The binder covers a largely hydrophobic surface on a restriction endonuclease from Actinoplanes, possibly one domain of the enzyme. This surface runs from a groove between helices, across a sheet, to an exposed strand edge and its neighbouring helix. All structures and binding effects described here are computed, and none is measured.

Target sequence: MLADRVAALMRSGGWRHVTVTASMGNLGTDVVGVAADGRRWVLRCHRDPARLDPADVHRFADAVRQMRRAEVTMLVIAGTAPGPVLHAAAKAGVTVVDADSLSWWTSLQS

Starting sequence of the 71-residue minibinder: MGRLPIPIAASREELEAAFEFGRAALRFLDAPPDSVVHIRYYYDDDGGRDRSDSIDLTEEELEERLRELRQ

Here is the predicted structure of the unmutated complex.
């Protein structure tokens, strides 16, 4: 699963307390962890970029702001994010990791 | 070695996150030293975030950029 590989990357990179949890309401999977500098990261992993729209990005950012204490908010997408999604993320302060290269990581790590 | 997935960041905090994640990715893959992360980002030019740019950074260059951001 994409989220499991992201968690493995974070653990190997020194993030602590890395936890994979089901996302609220949007069928994605969240990864939460604390970087070595103490900052809390919340990442939402999406497997299907075709179903992601700008409203989803805003809802994710709002949910993180309201319910979680996170210094880094990130959206990890398996595939190429649509331009409108990238634009919404930039405005909402959400970092995006997209591209087919994450699929290649999954293939390489099997 | 090819290019890795690129976070898109616009603020100091977003750039720092992109650099940290990219560095972790290069290490996780045990990439050769000349491998790069291709970073695309929107940045705040007059408050609109209408400008974008890209840069290729090796692990060493990511470390340097992180040091610069943390001054």
């Amino acid at each position: 699963m994409l989220a499991d590989r992201v968690a493995a990357l974070m653990r190997s990179g020194g993030w602590r307390h890395v936890t994979v949890t089901a996302s609220m309401g949007n069928l994605g999977t969240d990864v939460v962890g604390v970087a070595a500098d103490g900052r809390r990261w919340v990442l939402r992993c999406h497997r299907d970029p075709a179903r992601l729209d700008p409203a989803d990005v805003h809802r994710f950012a709002d949910a993180v702001r309201q319910m979680r204490r996170a210094e880094v908010t990130m959206l990890v997408i398996a595939g190429t994010a649509p331009g409108p999604v990238l634009h919404a993320a930039a405005k909402a302060g959400v970092t995006v990791v997209d591209a087919d290269s994450l699929s290649w990581w999954t293939s390489l790590q099997s | 070695m090819g290019r890795l997935p690129i976070p898109i960041a616009a603020s100091r905090e977003e750039l720092e996150a992109a650099f940290e994640f990219g560095r972790a990715a290069l290490r996780f893959l045990d990439a050769p030293p000349d491998s790069v992360v291709h970073i695309r980002y929107y940045y705040d030019d007059d408050g609109g975030r209408d400008r974008s740019d890209s840069i290729d950074l090796t692990e060493e260059e990511l470390e340097e950029r992180l040091r610069e951001l943390r001054q």

Each round makes substitutions in the parent sequence, the best design so far, and is judged against it.

## Round 1

With A10M and Y42F, predicted affinity for the target increases. The binder's loop residue Ala10 only grazes target Ala90, and methionine makes no lasting contact. On the binder's second strand, Tyr42 rests on target Ala90, whereas phenylalanine, lacking the hydroxyl, just reaches target Leu86. The pose shifts, and these sparse contacts do not explain the gain. Both substitutions enter the parent sequence.

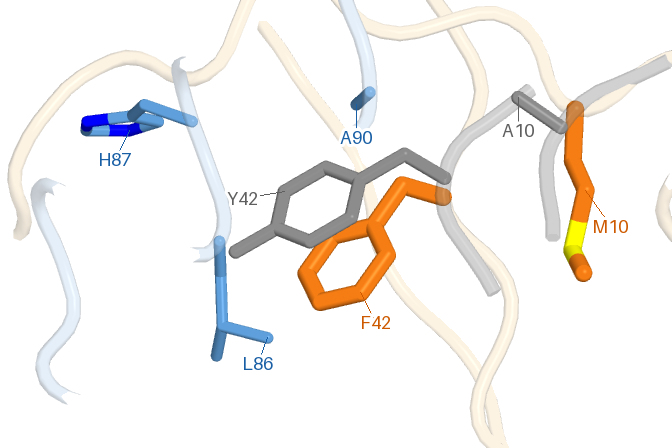
Y42F and A10M near target Leu86, His87 and Ala90, with old side chains gray, new ones orange and target residues blue. These views use one predicted model apiece and draw its polar contacts as dashes; the text goes by what most predictions agree on, which may be fewer bonds.

## Round 2

As far as modelled binding goes, I6V with A17I is detrimental. Shortening Ile6 on the binder's first strand removes a faint contact with target His87. In the binder's helix, Ala17 sits against target Trp41 and Val72, while isoleucine meets Trp41 and Trp15. The binder adopts a different pose, perhaps because the branched side chain needs more room. The parent sequence stands.

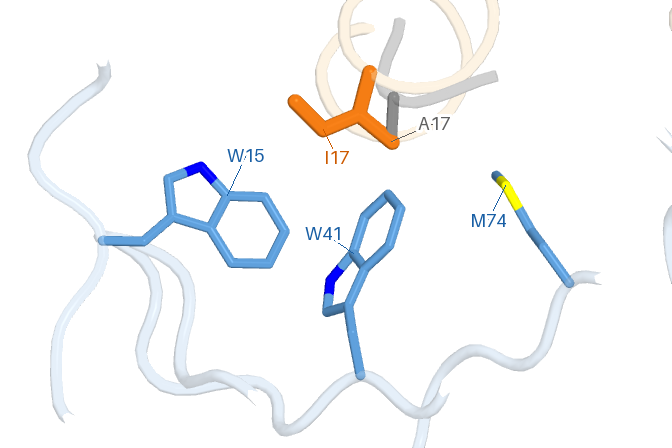
A17I with target Trp15, Trp41 and Met74, the old binder overlaid on the new pose.

## Round 3

The binder is altered by G2L, P7Y and A25V. Its predicted grip is thereby greatly tightened. Neither Gly2 nor Pro7, both on its first strand, holds a steady contact in the parent sequence. Leu2 now lies against target Ser101 and Trp105, while Tyr7 covers target Leu86 and Val96 and forms a backbone hydrogen bond with Val96. Helix position 25 moves from target Trp104 to Leu9.

As the pose shifts, binder Pro5 gains a backbone hydrogen bond to target Asp98 and binder Ile6 settles on target Val97, although binder Arg40 loses its salt bridge to Asp98. Proline has no backbone NH, so replacing Pro7 plausibly helps the strand pair with the target's edge, but no substitution is tested alone. All three are carried forward.

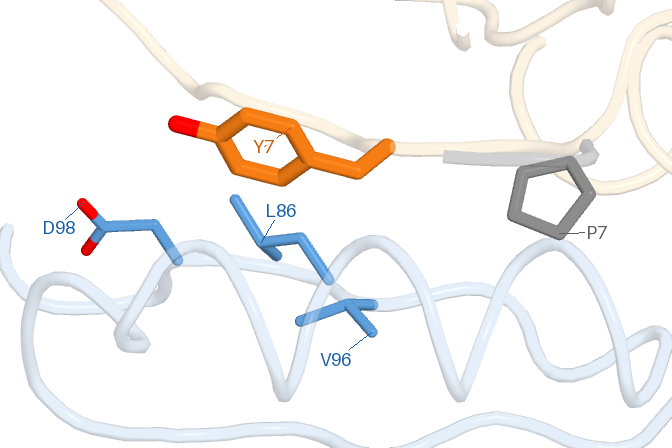
P7Y with target Leu86, Val96 and Asp98, the old binder overlaid on the new pose.

## Round 4

Put simply, I6Y, I8S and F28H are predicted to make this binder stick far less tightly. Tyrosine at strand position 6 still meets target Val97, but serine at position 8 gives up most of isoleucine's contact with target Thr95. Binder Phe28 lies on target Ala8, Leu9 and Leu102; histidine loses Leu102 and hydrogen-bonds to Ser12. Binder Glu14 also loses its hydrogen bonds to target Thr95. Reduced nonpolar contact is a likely cost, and the variant is dropped.

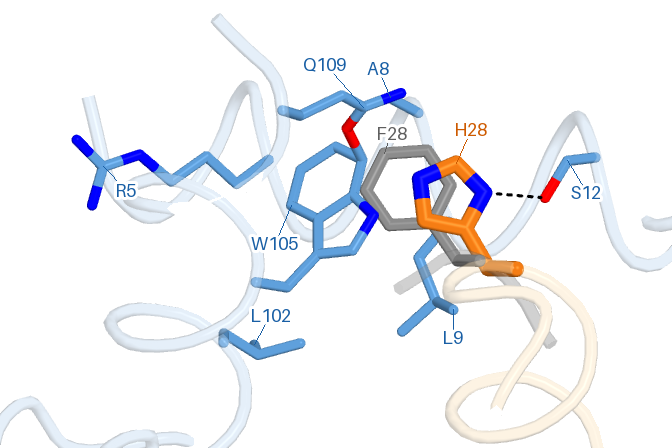
F28H among target Ala8, Leu9, Ser12 and Leu102.

## Round 5

For the P5S and E14Q variant, computed affinity decreases. Serine keeps binder Pro5's backbone hydrogen bond to target Asp98 but not its packing there. In the binder's helix, Glu14 hydrogen-bonds to both the side chain and backbone of target Thr95, and glutamine keeps only the side-chain bond. Binder Phe28 and Leu29 also leave target Leu102. These small losses may add up, and neither substitution is kept.

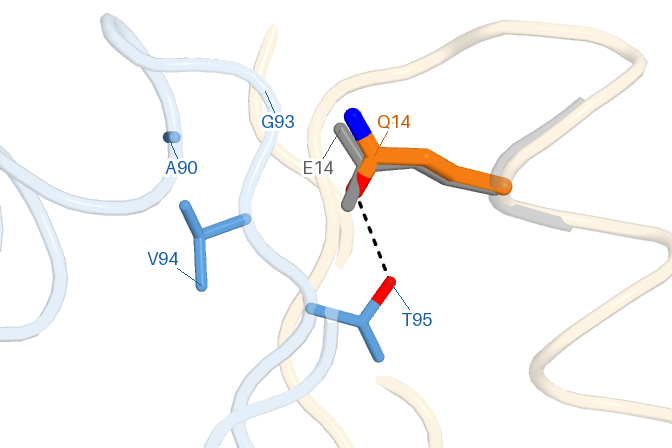
E14Q beside target Gly93, Val94 and Thr95.

## Round 6

Where predicted binding is concerned, E20P, F28I and D50I together are strongly detrimental. No reliable pose emerges, so the new contacts are unknown. In the parent sequence, Glu20 rests on target Trp41, Phe28 lies by target Leu9, and third-strand Asp50 forms a salt bridge with target Lys91. A mid-helix proline could disrupt the binder's fold, though the cause is unresolved. The parent sequence is retained.

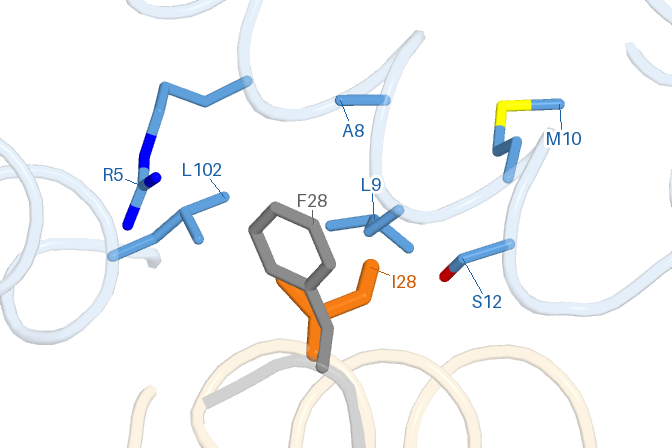
F28I near target Ala8, Leu9 and Leu102, the variant overlaid on the earlier design's pose.

## Round 7

A9L, E16Y and A24Q alter the binder next, and its modelled grip loosens. Leucine at strand position 9 meets target Ala90, as alanine does. At helix position 16, tyrosine trades a salt bridge with target Arg39 for a hydrogen bond to Asp37 and packing against Arg39, Trp41 and Val72. Binder Gln24 keeps alanine's contact with target Trp15 and adds hydrogen bonds to Ser12 and the Leu9 backbone. Yet binder Ala17 loses target Trp41, suggesting that the added bulk unseats the helix slightly. None is kept.

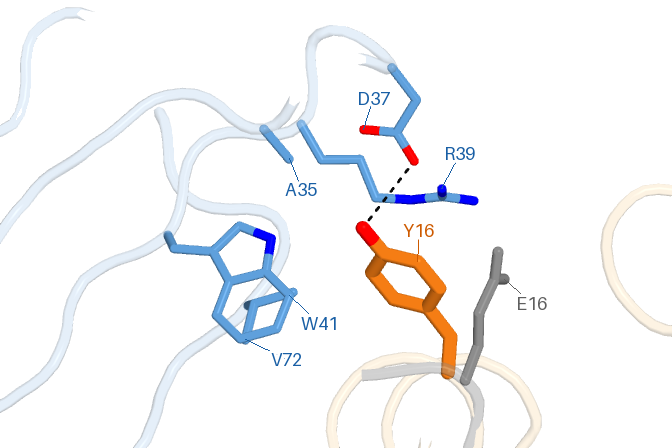
E16Y with target Asp37, Arg39, Trp41 and Val72.

## Round 8

In short, P5V, A18Y and V25F make the binder stick much less tightly in the prediction. Binder Val5 keeps the backbone bond to target Asp98 without proline's packing. In the helix, Ala18 only brushes target Met74, whereas tyrosine lies on Thr95, and phenylalanine at position 25 reaches target Trp104 as well as Leu9. Meanwhile, binder Leu2 loses target Ser101 and Trp105. The larger rings may displace existing contacts, and the variant is discarded.

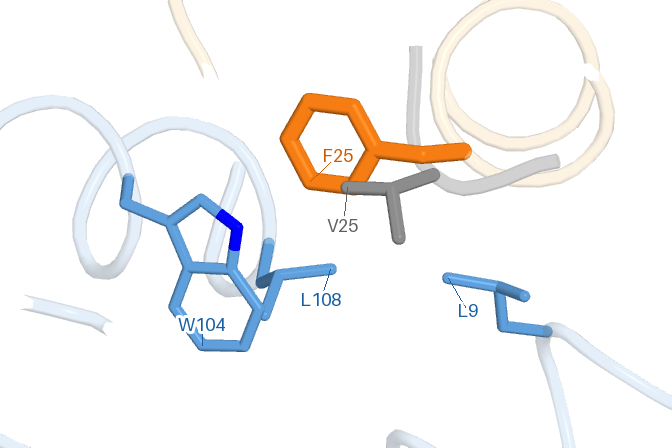
V25F with target Leu9, Trp104 and Leu108.

## Round 9

The Y7F and E20A variant's predicted affinity decreases sharply. Binder Phe7 keeps tyrosine's packing on target Leu86 and Val96 and its backbone bond, and Ala20 still touches target Trp41. Elsewhere, binder Glu14 loses its hydrogen bonds to target Thr95, and binder Leu2 leaves target Ser101. Contacts at the substituted positions do not explain so large a drop. The parent sequence stays.

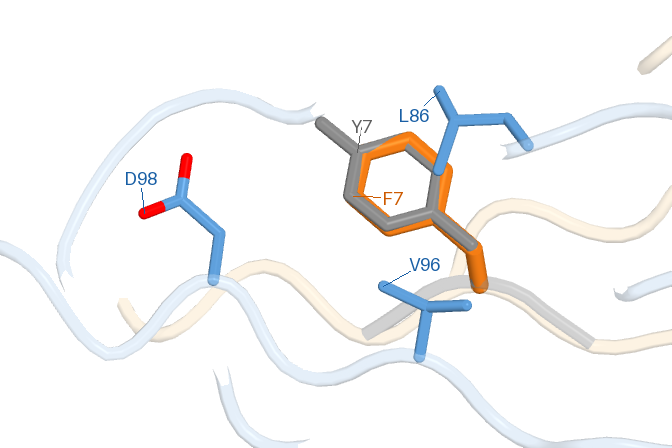
Y7F with target Leu86, Val96 and Asp98.

## Round 10

For modelled binding, the combination of A17K, A24S and F28L is detrimental. All three lie in the binder's helix. Lys17 abandons alanine's contacts with target Trp41 and Val72 to hydrogen-bond to the Glu71 backbone. Ser24 no longer holds target Trp15, and Leu28 keeps target Leu9 but exchanges Ala8 and Leu102 for Ser12 and Gly13. Weaker packing against the target's tryptophans probably contributes. The substitutions are not adopted.

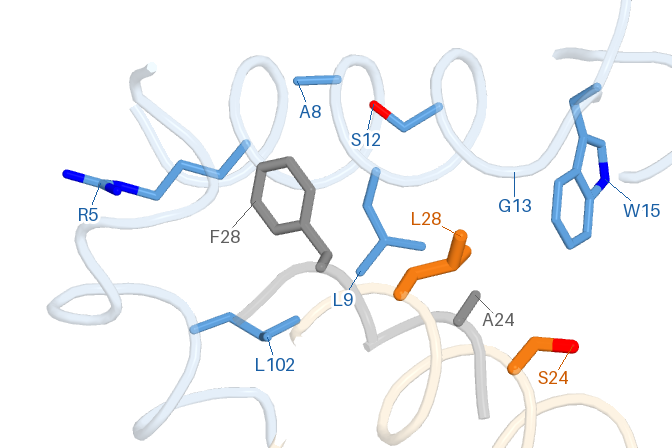
F28L and A24S near target Leu9, Ser12, Trp15 and Leu102.

## Round 11

The binder's first strand is altered by I6H and A9H. Its computed grip is thereby greatly loosened. Binder Ile6 sits firmly on target Val97, whereas histidine only skims Val96 and Val97; binder His9 still meets target Ala90. Binder Pro5 loses its backbone bond to target Asp98, and binder Leu2 comes away from the target. Polar rings on these nonpolar patches may disturb the strand pairing. Neither is retained.

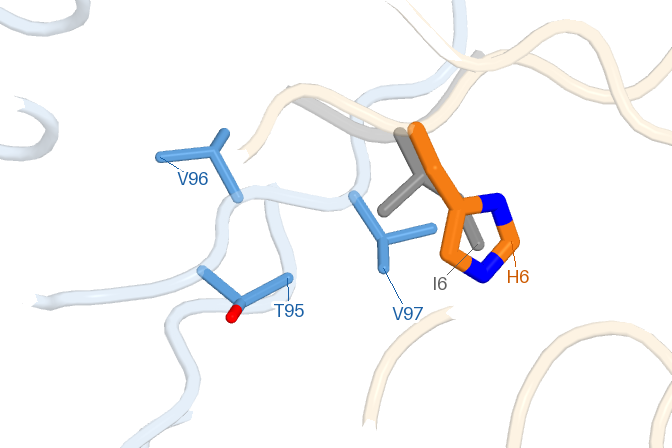
I6H with target Thr95, Val96 and Val97.

## Round 12

Simply stated, R3N with F21M is expected to make the binder stick far less tightly, and the complex cannot be modelled with confidence. Arg3, on the binder's first strand, has no stable target contact to lose. Helix residue Phe21, however, fills a pocket of target Val6, Leu9, Trp41, Leu43, Met74 and Val97. A flexible methionine in place of that broad ring is the likelier cause. The parent sequence is unchanged.

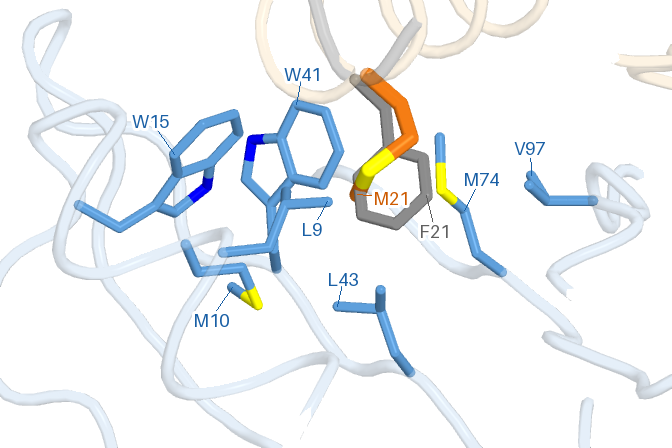
F21M among target Leu9, Trp41, Leu43, Met74 and Val97.

## Round 13

With Y7L and D50E, modelled affinity decreases. Binder Leu7 preserves the contacts with target Leu86 and Val96, including the backbone bond. Binder Asp50 leans on target His87 and pairs with Lys91, while the longer glutamate only hydrogen-bonds to His87. Binder Glu14 again loses its bonds to target Thr95. Either polar loss could contribute, and the variant is set aside.

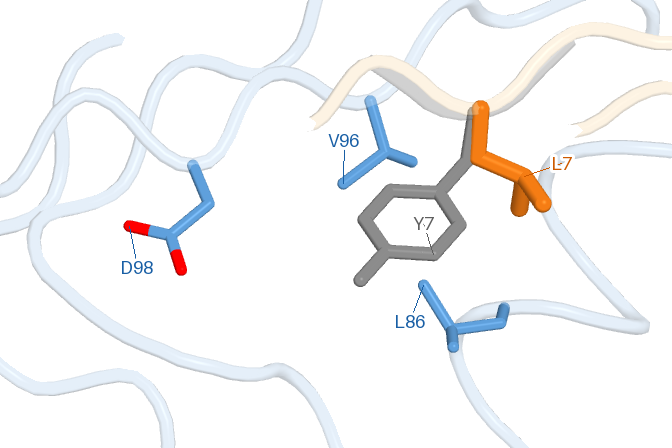
Y7L with target Leu86, Val96 and Asp98.

## Round 14

As far as predicted binding goes, P5Y with A24Q is highly detrimental. Like serine and valine, tyrosine at binder position 5 retains the backbone bond to target Asp98 but loses proline's packing. Binder Gln24 touches target Gly13 and Trp15 without the hydrogen bonds of round 7, and binder Phe28 leaves target Leu102. Proline's rigid ring may suit the strand edge best, though the contacts hardly explain the size of the loss. Both are dropped.

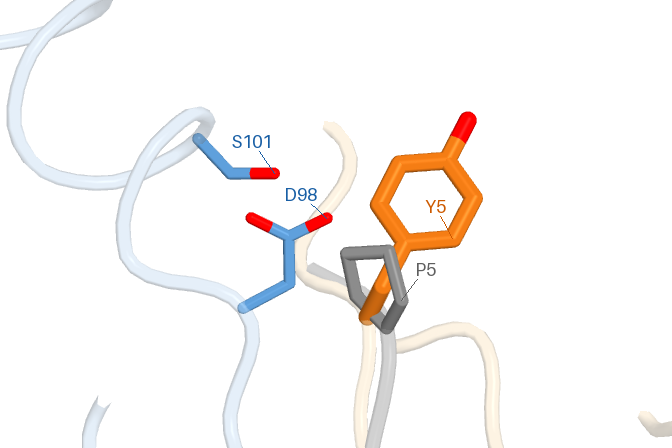
P5Y beside target Asp98 and Ser101.

## Round 15

Y7F, F21R and L29R alter the binder, and its predicted grip loosens drastically, with no dependable pose. In the parent sequence, Tyr7 covers target Leu86, Phe21 occupies the hydrophobic pocket, and helix residue Leu29 lies on target Leu102 and Trp105. Burying arginine's charge at either helix position would presumably be costly. None is carried forward.

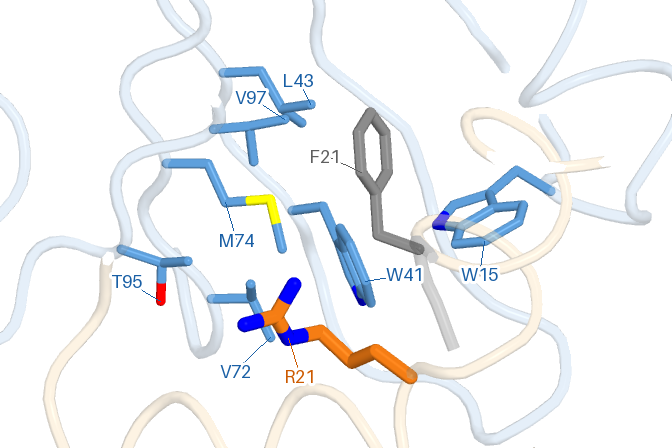
F21R among target Trp41, Leu43, Met74 and Val97, the variant overlaid on the earlier design's pose.

## Round 16

Put simply, E16N and F42Y leave the binder predicted to stick about as before. Binder Glu16 lies near both target Arg39 and the like-charged Asp37, so asparagine, which contacts neither, may remove attraction and repulsion together. Binder Tyr42 keeps phenylalanine's contacts with target His87 and Ala90 but loses Leu86. The tie cautions against crediting round 1 to Y42F alone. The parent sequence remains in place.

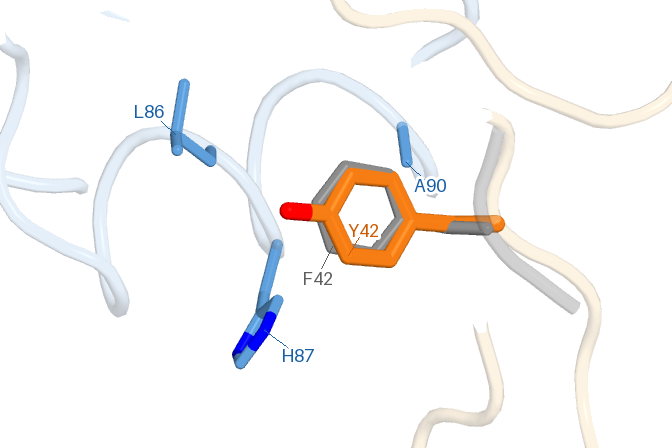
F42Y with target Leu86, His87 and Ala90.

## Round 17

The L4H, A9F and F21L variant's computed affinity decreases. On the binder's first strand, position 4 loses target Val97 and position 9 loses target Ala90. Binder Leu21 touches target Val6, Leu43 and Val76 but no longer Leu9, Trp41, Met74 or Val97. The pose is different, consistent with a poorly filled pocket and a less well anchored strand. The variant is not kept.

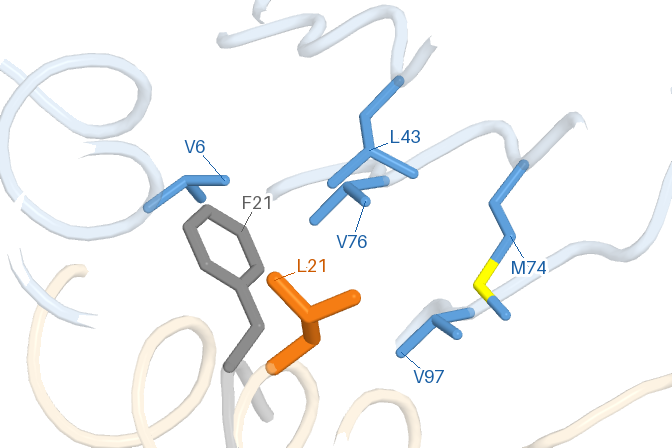
F21L with target Val6, Leu43, Met74, Val76 and Val97, the old binder overlaid on the new pose.

## Round 18

In terms of predicted binding, R23A with D50M is beneficial. Binder helix position 23 makes no steady contact as either residue. Binder Met50 gives up aspartate's salt bridge but lies along target His87, Ala90 and Lys91. Binder Glu20 gains contact with target Trp15, while also nearing the like-charged Asp37. Methionine's broader nonpolar contact may outweigh an exposed ion pair, although R23A could contribute indirectly. Both substitutions are kept.

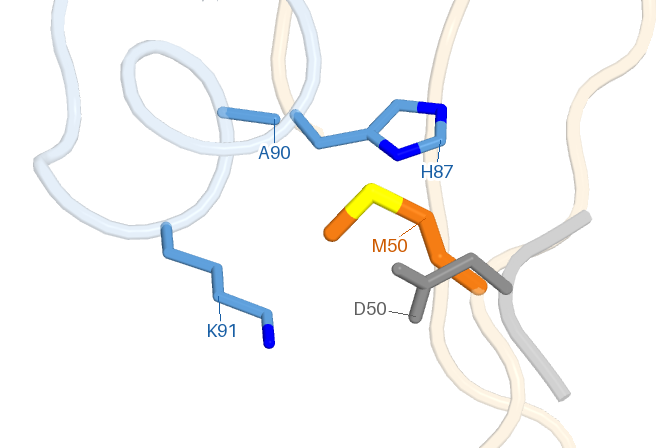
D50M with target His87, Ala90 and Lys91.

## The resulting design and the target's preferences

The best design overall carries G2L, P7Y, A10M, R23A, A25V, Y42F and D50M. Its interface is modelled with confidence, and it is predicted to bind far better than the starting design.

Final sequence: MLRLPIYIAMSREELEAAFEFGAAVLRFLDAPPDSVVHIRYFYDDDGGRMRSDSIDLTEEELEERLRELRQ

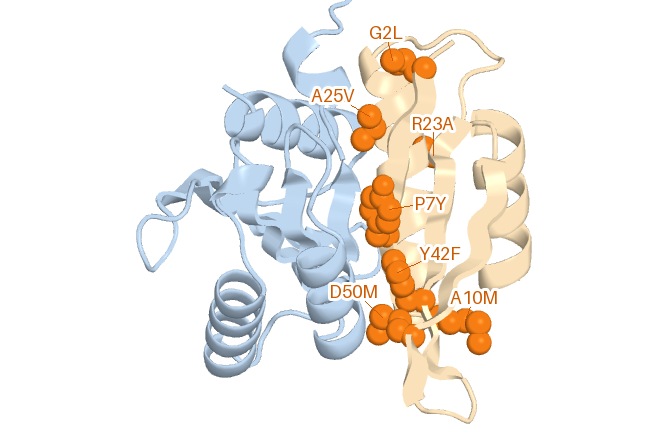
The whole final complex, with the target pale blue, the binder pale orange and side chains that differ from the start as orange spheres.

Because substitutions always come in groups, preferences at single positions are inferences. The predictions favor a binder strand paired with the backbone of target Val96 and Asp98, carrying proline at position 5, isoleucine at 6 and 8, and tyrosine at 7, with Leu2 reaching target Trp105.

On the binder's helix, they favor phenylalanine at 21 in the central hydrophobic pocket and at 28 over target Leu9 and Leu102, with Val25 and Leu29 alongside. Small alanines suit positions 17 and 24, against target Trp41 and Trp15, and Glu14 supplies hydrogen bonds to target Thr95. The target's His87–Lys91 helix face appears to suit methionine at binder position 50 and an aromatic ring at 42.

The predictions disfavor polar or charged groups on the hydrophobic patches, proline within the helix, and added bulk at the binder's small residues 9, 17, 18 and 24, even when it brings new contacts.